# Changing a nanobody against an IrrE N-terminal-like domain-containing protein

The target was an IrrE N-terminal-like domain-containing protein: MKFVIRDLVKQLCKKYNTNNPYELADYLKINILNWDLHEEINGFYKYEKRNRFIVINNNLSPSMQRTVCAHELGHAILHTHANTPFLRKNTFFSVDKLEIEANTFAALLLIDDTTINLGDTKACIAYKNNIPVELLEFYTFY

The starting nanobody, numbered sequentially along its chain, was: QVQLVESGGGLVQPGRSLRLSCAASGYDVSINPMAWYRQAPGKQRELVASIFSFGLTVYADSVKGRFTISRDNGKNTVYLQMNSLKPEDTAVYYCNVESRGYWGQGTQVTVSS

Predicted complex (target, then binder):
């Protein structure tokens, strides 16, 4: 599955010349909504009546909002009927296959492998890419 | 209940073409991922091609440039166009609901002189 997800991310980024999940969502005509959600909910993806929605918790940091956008974009591509909320308690610690896949999509989208040097720590890579360090658990190095 | 029916297999000579069909019911192929897998005798089942949302597709390296996955939303059907067939393409071909693990009966493709 990781090879398939990597290929999809590469195709998207090449087609639209961006790895920005907000720009990709816009090109794909996915509606992004920022709502004040319960603090336990990071966001969710919803498909309804031929419309696609990414809802992001407005109370998250900008870095986390971007990560949630990438995660929900993963659901839009891979799991159209997965209307499961992205919960704070399960953000990077879930055994759910679909959530693992969405985190893998987000990691492969947001991490620029050209910024990774031999010997870089996970914290350094996370800082360079403006992502939570936990997301690196889903990234495949060479 | 999801039901997937594969068809279009047969015996063909090398270099010829076949078109496989996967008719779906209880599953909307216009918005949901679908995949073709194949299994040769004594080998593990392998991914051949996938189609995702927004028309994104993925192919196994062994079939790139020869096979094309597509769908007809009006018929709720996914196709695998197989051109320039080789003896190593001989297998039972299955369509599958991506990430769900549901399998049909498959359709036999045999490429032989």
């Amino acid at each position: 599955m990781k090879f398939v997800i990597r290929d999809l991310v590469k195709q998207l980024c090449k087609k639209y010349n961006t790895n920005n999940p907000y720009e990709l969502a816009d090109y794909l005509k996915i509606n992004i909504l920022n709502w004040d959600l319960h603090e336990e909910i990071n966001g969710f993806y919803k498909y309804e009546k031929r419309n696609r929605f990414i809802v992001i918790n407005n109370n998250l940091s900008p870095s986390m909002q971007r990560t949630v956008c990438a995660h929900e974009l993963g659901h839009a591509i891979l799991h159209t009927h997965a209307n499961t909320p992205f919960l704070r308690k399960n953000t990077f610690f879930s055994v759910d296959k679909l959530e693992i896949e969405a985190n893998t999509f987000a990691a492969l989208l947001l991490i620029d492998d050209t910024t990774i040097n031999l010997g870089d720590t996970k914290a350094c890579i996370a800082y360079k890419n403006n992502i939570p360090v936990e997301l690196l658990e889903f990234y495949t190095f060479y | 209940q999801v039901q997937l029916v594969e068809s279009g297999g047969g015996l063909v000579q090398p270099g010829r073409s076949l078109r496989l069909s996967c008719a779906a019911s209880g599953y909307d192929v216009s918005i949901n991922p679908m995949a073709w897998y194949r299994q040769a005798p004594g080998k593990q089942r392998e991914l051949v091609a996938s189609i995702f949302s927004f028309g994104l597709t993925v192919y196994a390296d062994s079939v790139k440039g020869r096979f094309t996955i597509s769908r007809d939303n009006g018929k709720n059907t996914v196709y695998l166009q197989m051109n320039s067939l080789k003896p190593e393409d001989t297998a039972v071909y299955y369509c599958n609901v991506e990430s769900r693990g549901y399998w049909g009966q498959g359709t036999q493709v045999t490429v032989s002189s």

Nothing was measured in a lab: every structure and every effect on binding was computed.

## 1. Positions 53, 57 and 98

With glutamate in place of Ser53, isoleucine in place of Thr57 and phenylalanine in place of Glu98, the nanobody's predicted affinity decreased sharply. Ser53, in the CDR2 loop, had hydrogen-bonded to the target's Thr80 and the backbone of its Ala76 and Ile77, bonds that a longer, charged side chain might disrupt. But the mutant had no reliable bound structure, and no single change could be blamed. The starting sequence remained the working design.

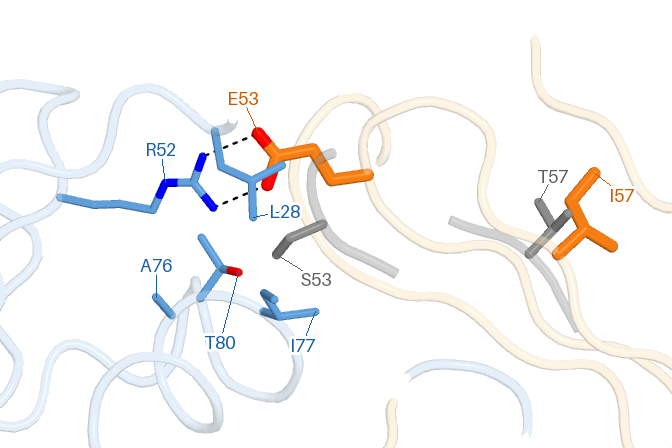
The changes to Glu53 and Ile57 near target Leu28, Arg52, Ala76, Ile77 and Thr80, with old side chains gray, new ones orange and target residues blue. Each close-up shows one of several predicted models, with close polar atoms joined by dashes; some don't hold up in repeat predictions, and the text doesn't count them.

## 2. Position 56

Modelled binding with isoleucine in place of Leu56 appeared greatly reduced. This CDR2 leucine had rested against the target's Leu8, Leu12 and Ile77, whereas the mutant could not be placed with confidence. Isoleucine is also hydrophobic but branches closer to the backbone, which may have suited this version of the loop poorly.

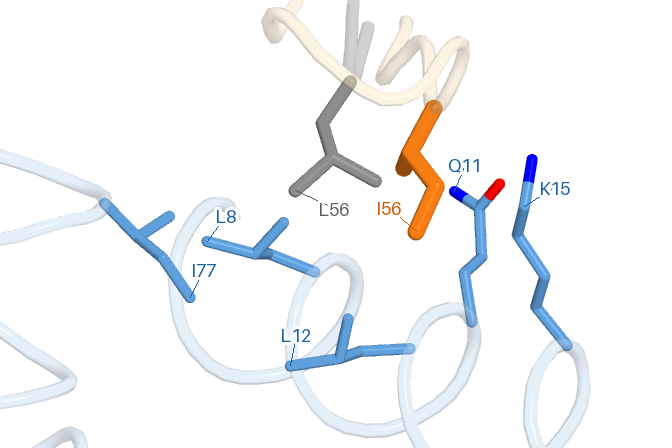
Isoleucine in place of Leu56, with target Leu8, Gln11, Leu12, Lys15 and Ile77.

## 3. Positions 29, 32 and 57

With glutamate in place of Val29, histidine in place of Asn32 and isoleucine in place of Thr57, affinity was expected to sink far below the working design's. In CDR1, Asn32 had hydrogen-bonded to target His81, while Val29 had no lasting contact. No convincing complex emerged to separate the three effects.

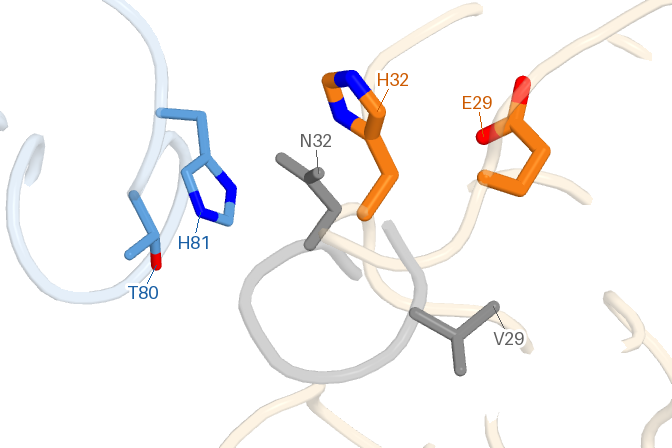
The changes to His32 and Glu29, with target Thr80 and His81.

## 4. Position 57

The model suggested that proline in place of Thr57 left affinity far lower than before. The backbone of this CDR2 residue had hydrogen-bonded to target Gln11. Proline lacks an amide hydrogen and restricts backbone shape, so it may have disturbed that bond, though the mutant's placement was too uncertain to tell.

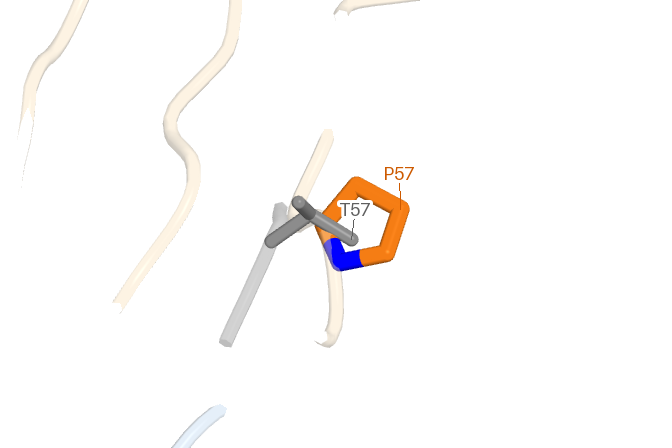
Proline in place of Thr57, with no target residue near enough to draw.

## 5. Position 29

With only glutamate in place of Val29, predicted affinity decreased steeply. The valine had no steady partner on the target and the mutant had no dependable fit, so the contacts did not explain the loss.

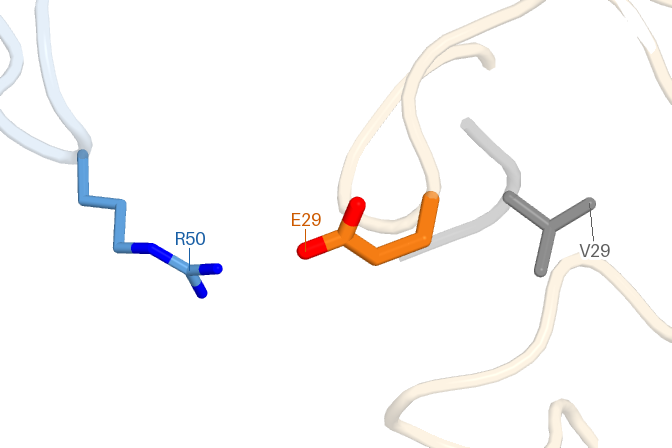
Glutamate in place of Val29, overlaid on the earlier pose, with target Arg50.

## 6. Positions 54, 56 and 98

Computed binding appeared improved with glycine in place of Phe54, isoleucine in place of Leu56 and phenylalanine in place of Glu98. All three entered the working design.

In CDR3, Glu98 had only grazed target Met1, whereas Phe98 lay against the target's Met1, Val4 and Leu78, a greasy patch suited to an aromatic ring. In CDR2, Gly54 gave up the old ring's contacts with target Leu28, Ile30, Arg52 and Ile77 and made a backbone hydrogen bond to target Lys15. Ile56 met target Leu8, Gln11 and Leu12.

Elsewhere, the nanobody's Asp28 gained a salt bridge to target Arg50, while its Ser53 lost both bonds to the target backbone. Since Ile56 alone had been harmful, the changes probably depended on one another.

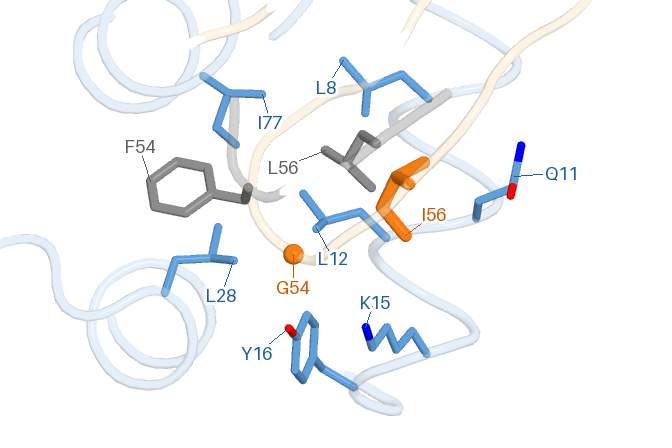
The changes to Ile56 and Gly54, with target Leu8, Gln11, Leu12, Lys15, Leu28 and Ile77.

## 7. Position 54

Arginine in place of Gly54 was predicted to drop affinity far below the working design's. Glycine's backbone had bonded to target Lys15, but the mutant found no clear binding position. Arginine may have been repelled by that lysine, or the loop may have needed glycine's flexibility.

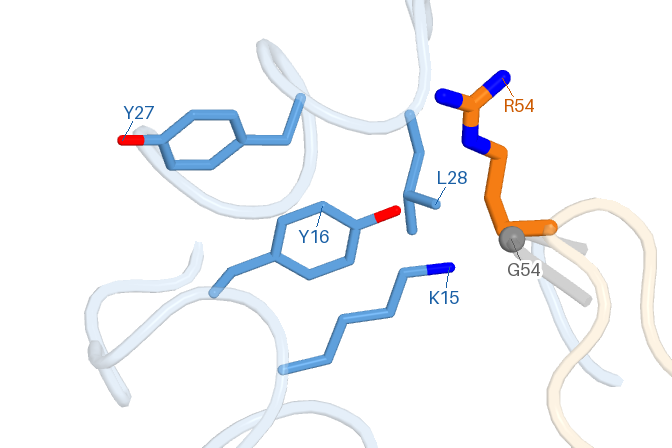
Arginine in place of Gly54, overlaid on the earlier pose, with target Lys15, Tyr16, Tyr27 and Leu28.

## 8. Position 98

According to the model, asparagine in place of Phe98 left affinity much lower. No trustworthy complex remained. A small polar amide presumably could not cover target Met1, Val4 and Leu78 as the ring had, suggesting that the working design relied on this hydrophobic contact.

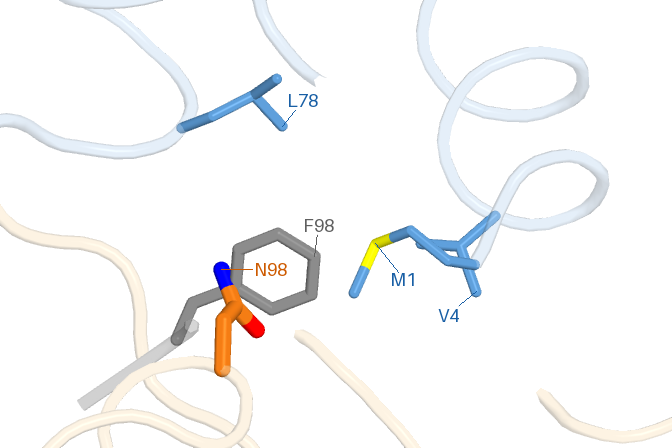
Asparagine in place of Phe98, with target Met1, Val4 and Leu78.

## 9. Positions 32, 52 and 58

With glycine in place of Asn32, leucine in place of Phe52 and glycine in place of Val58, predicted affinity decreased greatly. Asn32 had touched target Thr80, and CDR2's Phe52 and Val58 had together covered target Val4, Asp7, Leu8, Ile77 and Leu78. Shrinking all three probably removed too much packing, although the mutant's structure was uncertain.

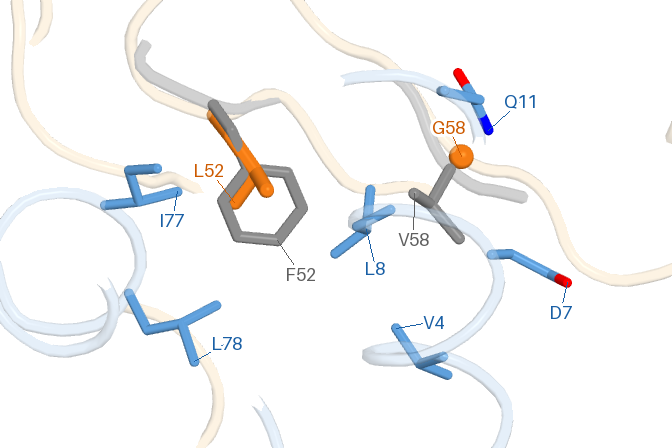
The changes to Leu52 and Gly58, with target Val4, Asp7, Leu8, Gln11, Ile77 and Leu78.

## 10. Positions 30, 50 and 58

Modelled binding looked much reduced with threonine in place of Ser30, proline in place of Ser50 and tyrosine in place of Val58. The serines had only brushed target Arg50 and Val4, respectively, while the valine had leaned on target Val4 and Asp7. Proline might have distorted CDR2, or tyrosine crowded the target helix, but no reliable structure settled the matter.

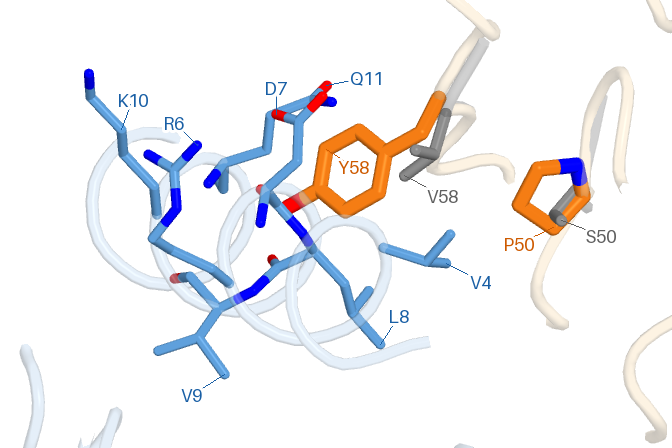
The changes to Tyr58 and Pro50, overlaid on the earlier pose, with target Val4 and Arg6 through Gln11.

## 11. Positions 33, 52 and 59

With tyrosine in place of Pro33 and tryptophan in place of both Phe52 and Tyr59, expected affinity sank far below the working design's. Pro33 in CDR1 and Phe52 had both pressed against target Leu78, while Tyr59 had no stable contact. The mutant lacked a credible fit, perhaps because larger rings overfilled an already packed area.

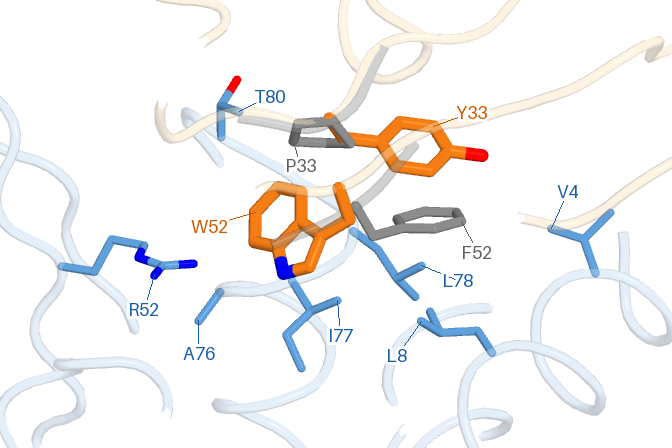
The changes to Trp52 and Tyr33, overlaid on the earlier pose, with target Val4, Leu8, Ile77, Leu78 and Thr80.

## 12. Position 101

The model suggested that aspartate in place of Gly101 left affinity higher than before. The glycine, in CDR3, had made no steady contact, but aspartate formed a salt bridge with target Lys97. That pairing of opposite charges likely outweighed a lost contact between nanobody Tyr27 and target Thr80. The change was kept.

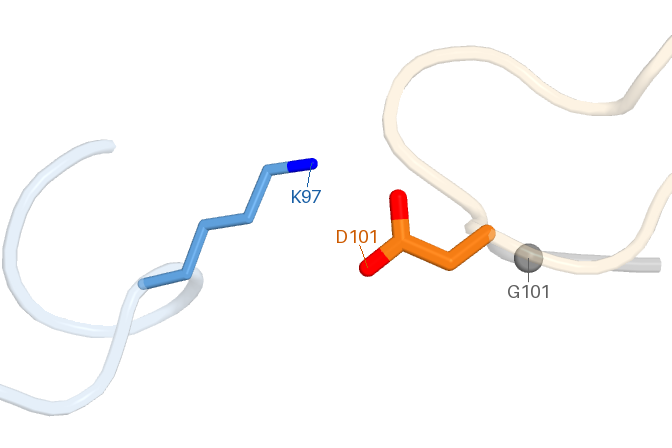
Aspartate in place of Gly101, with target Lys97.

## 13. Positions 29, 32 and 53

With glutamate in place of Val29, histidine in place of Asn32 and glutamate in place of Ser53, predicted affinity increased, and all three were carried forward. Where Ser53 had hydrogen-bonded to target Arg52, Glu53 formed a salt bridge with it and also lay against target Leu28. His32 kept the hydrogen bond to target His81, and Glu29 had no lasting partner. A few contacts disappeared, including that of Phe52 with target Ile77.

The salt bridge was a plausible contributor, but no mutant isolated it. Each change had earlier appeared in a much poorer mutant, Glu29 even on its own, so the surrounding sequence seemed to matter.

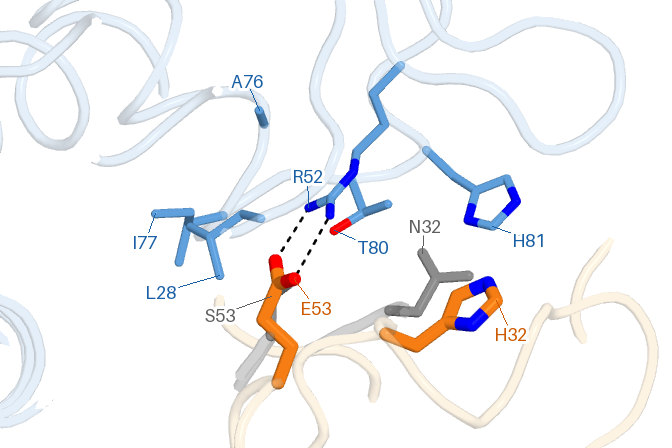
The changes to Glu53 and His32, with target Leu28, Arg52, Ala76, Ile77, Thr80 and His81.

## 14. Position 56

Computed binding with leucine in place of Ile56 appeared severely reduced. Isoleucine had nestled against target Leu8, Gln11 and Leu12, but the nanobody now shifted, and leucine only skimmed target Lys15, Tyr16 and Leu28. His32 also lost its hydrogen bond to target His81. The preference seen in mutant 2 had reversed, possibly because the neighboring changes had reshaped CDR2.

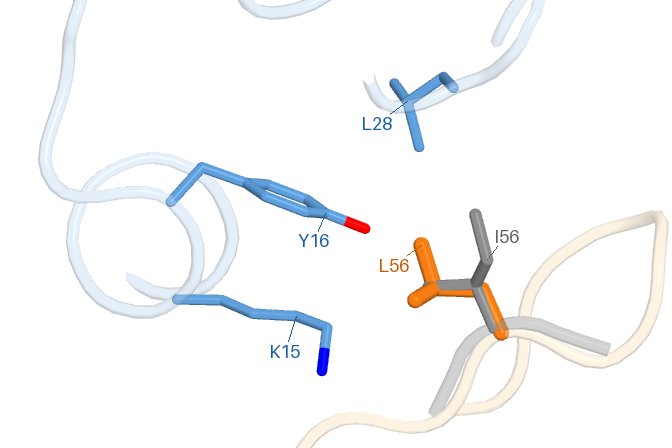
Leucine in place of Ile56, with the old nanobody overlaid on the new pose beside target Lys15, Tyr16 and Leu28.

## 15. Position 50

With alanine in place of Ser50, affinity was predicted to stay roughly level with the working design's. Both small side chains made only glancing contact with target Val4, so the hydroxyl apparently contributed little. Serine stayed.

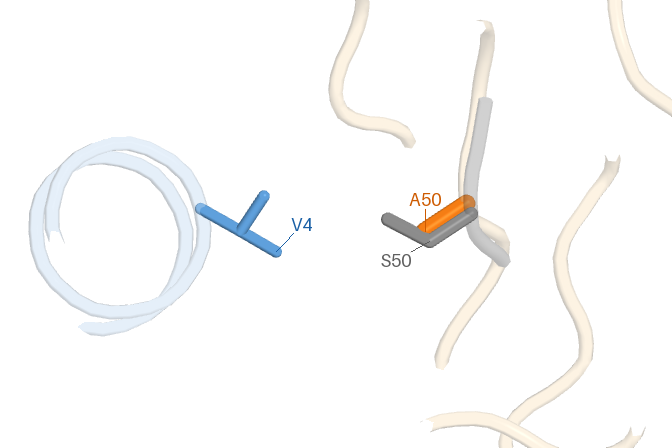
Alanine in place of Ser50, with target Val4.

## What the predictions favored

The best design was mutant 13, whose predicted binding was far better than the starting nanobody's. It carried Glu29, His32, Glu53, Gly54, Ile56, Phe98 and Asp101: QVQLVESGGGLVQPGRSLRLSCAASGYDESIHPMAWYRQAPGKQRELVASIFEGGITVYADSVKGRFTISRDNGKNTVYLQMNSLKPEDTAVYYCNVFSRDYWGQGTQVTVSS

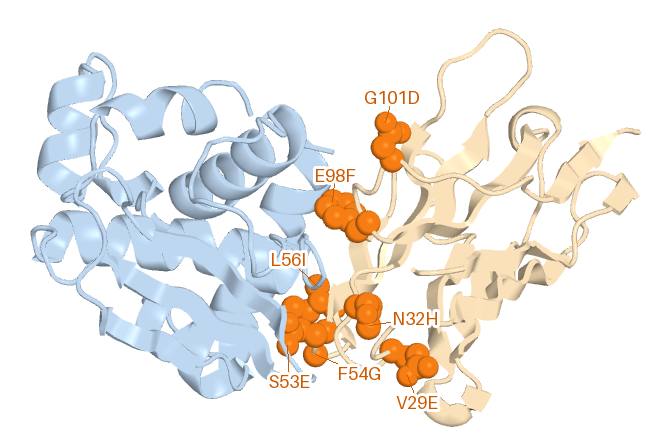
The final complex, with the target pale blue, the nanobody pale orange and side chains that differ from the start as orange spheres.

The predictions favored a hydrophobic center, with the nanobody's Phe52 and Phe98 against target Val4 and Leu78, and its branched Ile56 and Val58 along the target helix from Val4 to Leu12. Around that center they favored acidic side chains at nanobody positions 53 and 101, facing target Arg52 and Lys97, and a hydrogen-bonding side chain at 32 for target His81. The backbones of Gly54 and Thr57 added bonds to target Lys15 and Gln11.

They argued against proline at nanobody position 57, arginine at 54, a small polar residue at 98, and combinations that shrank or enlarged the central side chains. They also warned against treating similar residues as interchangeable: position 56 called for leucine in the starting design and isoleucine in the final one.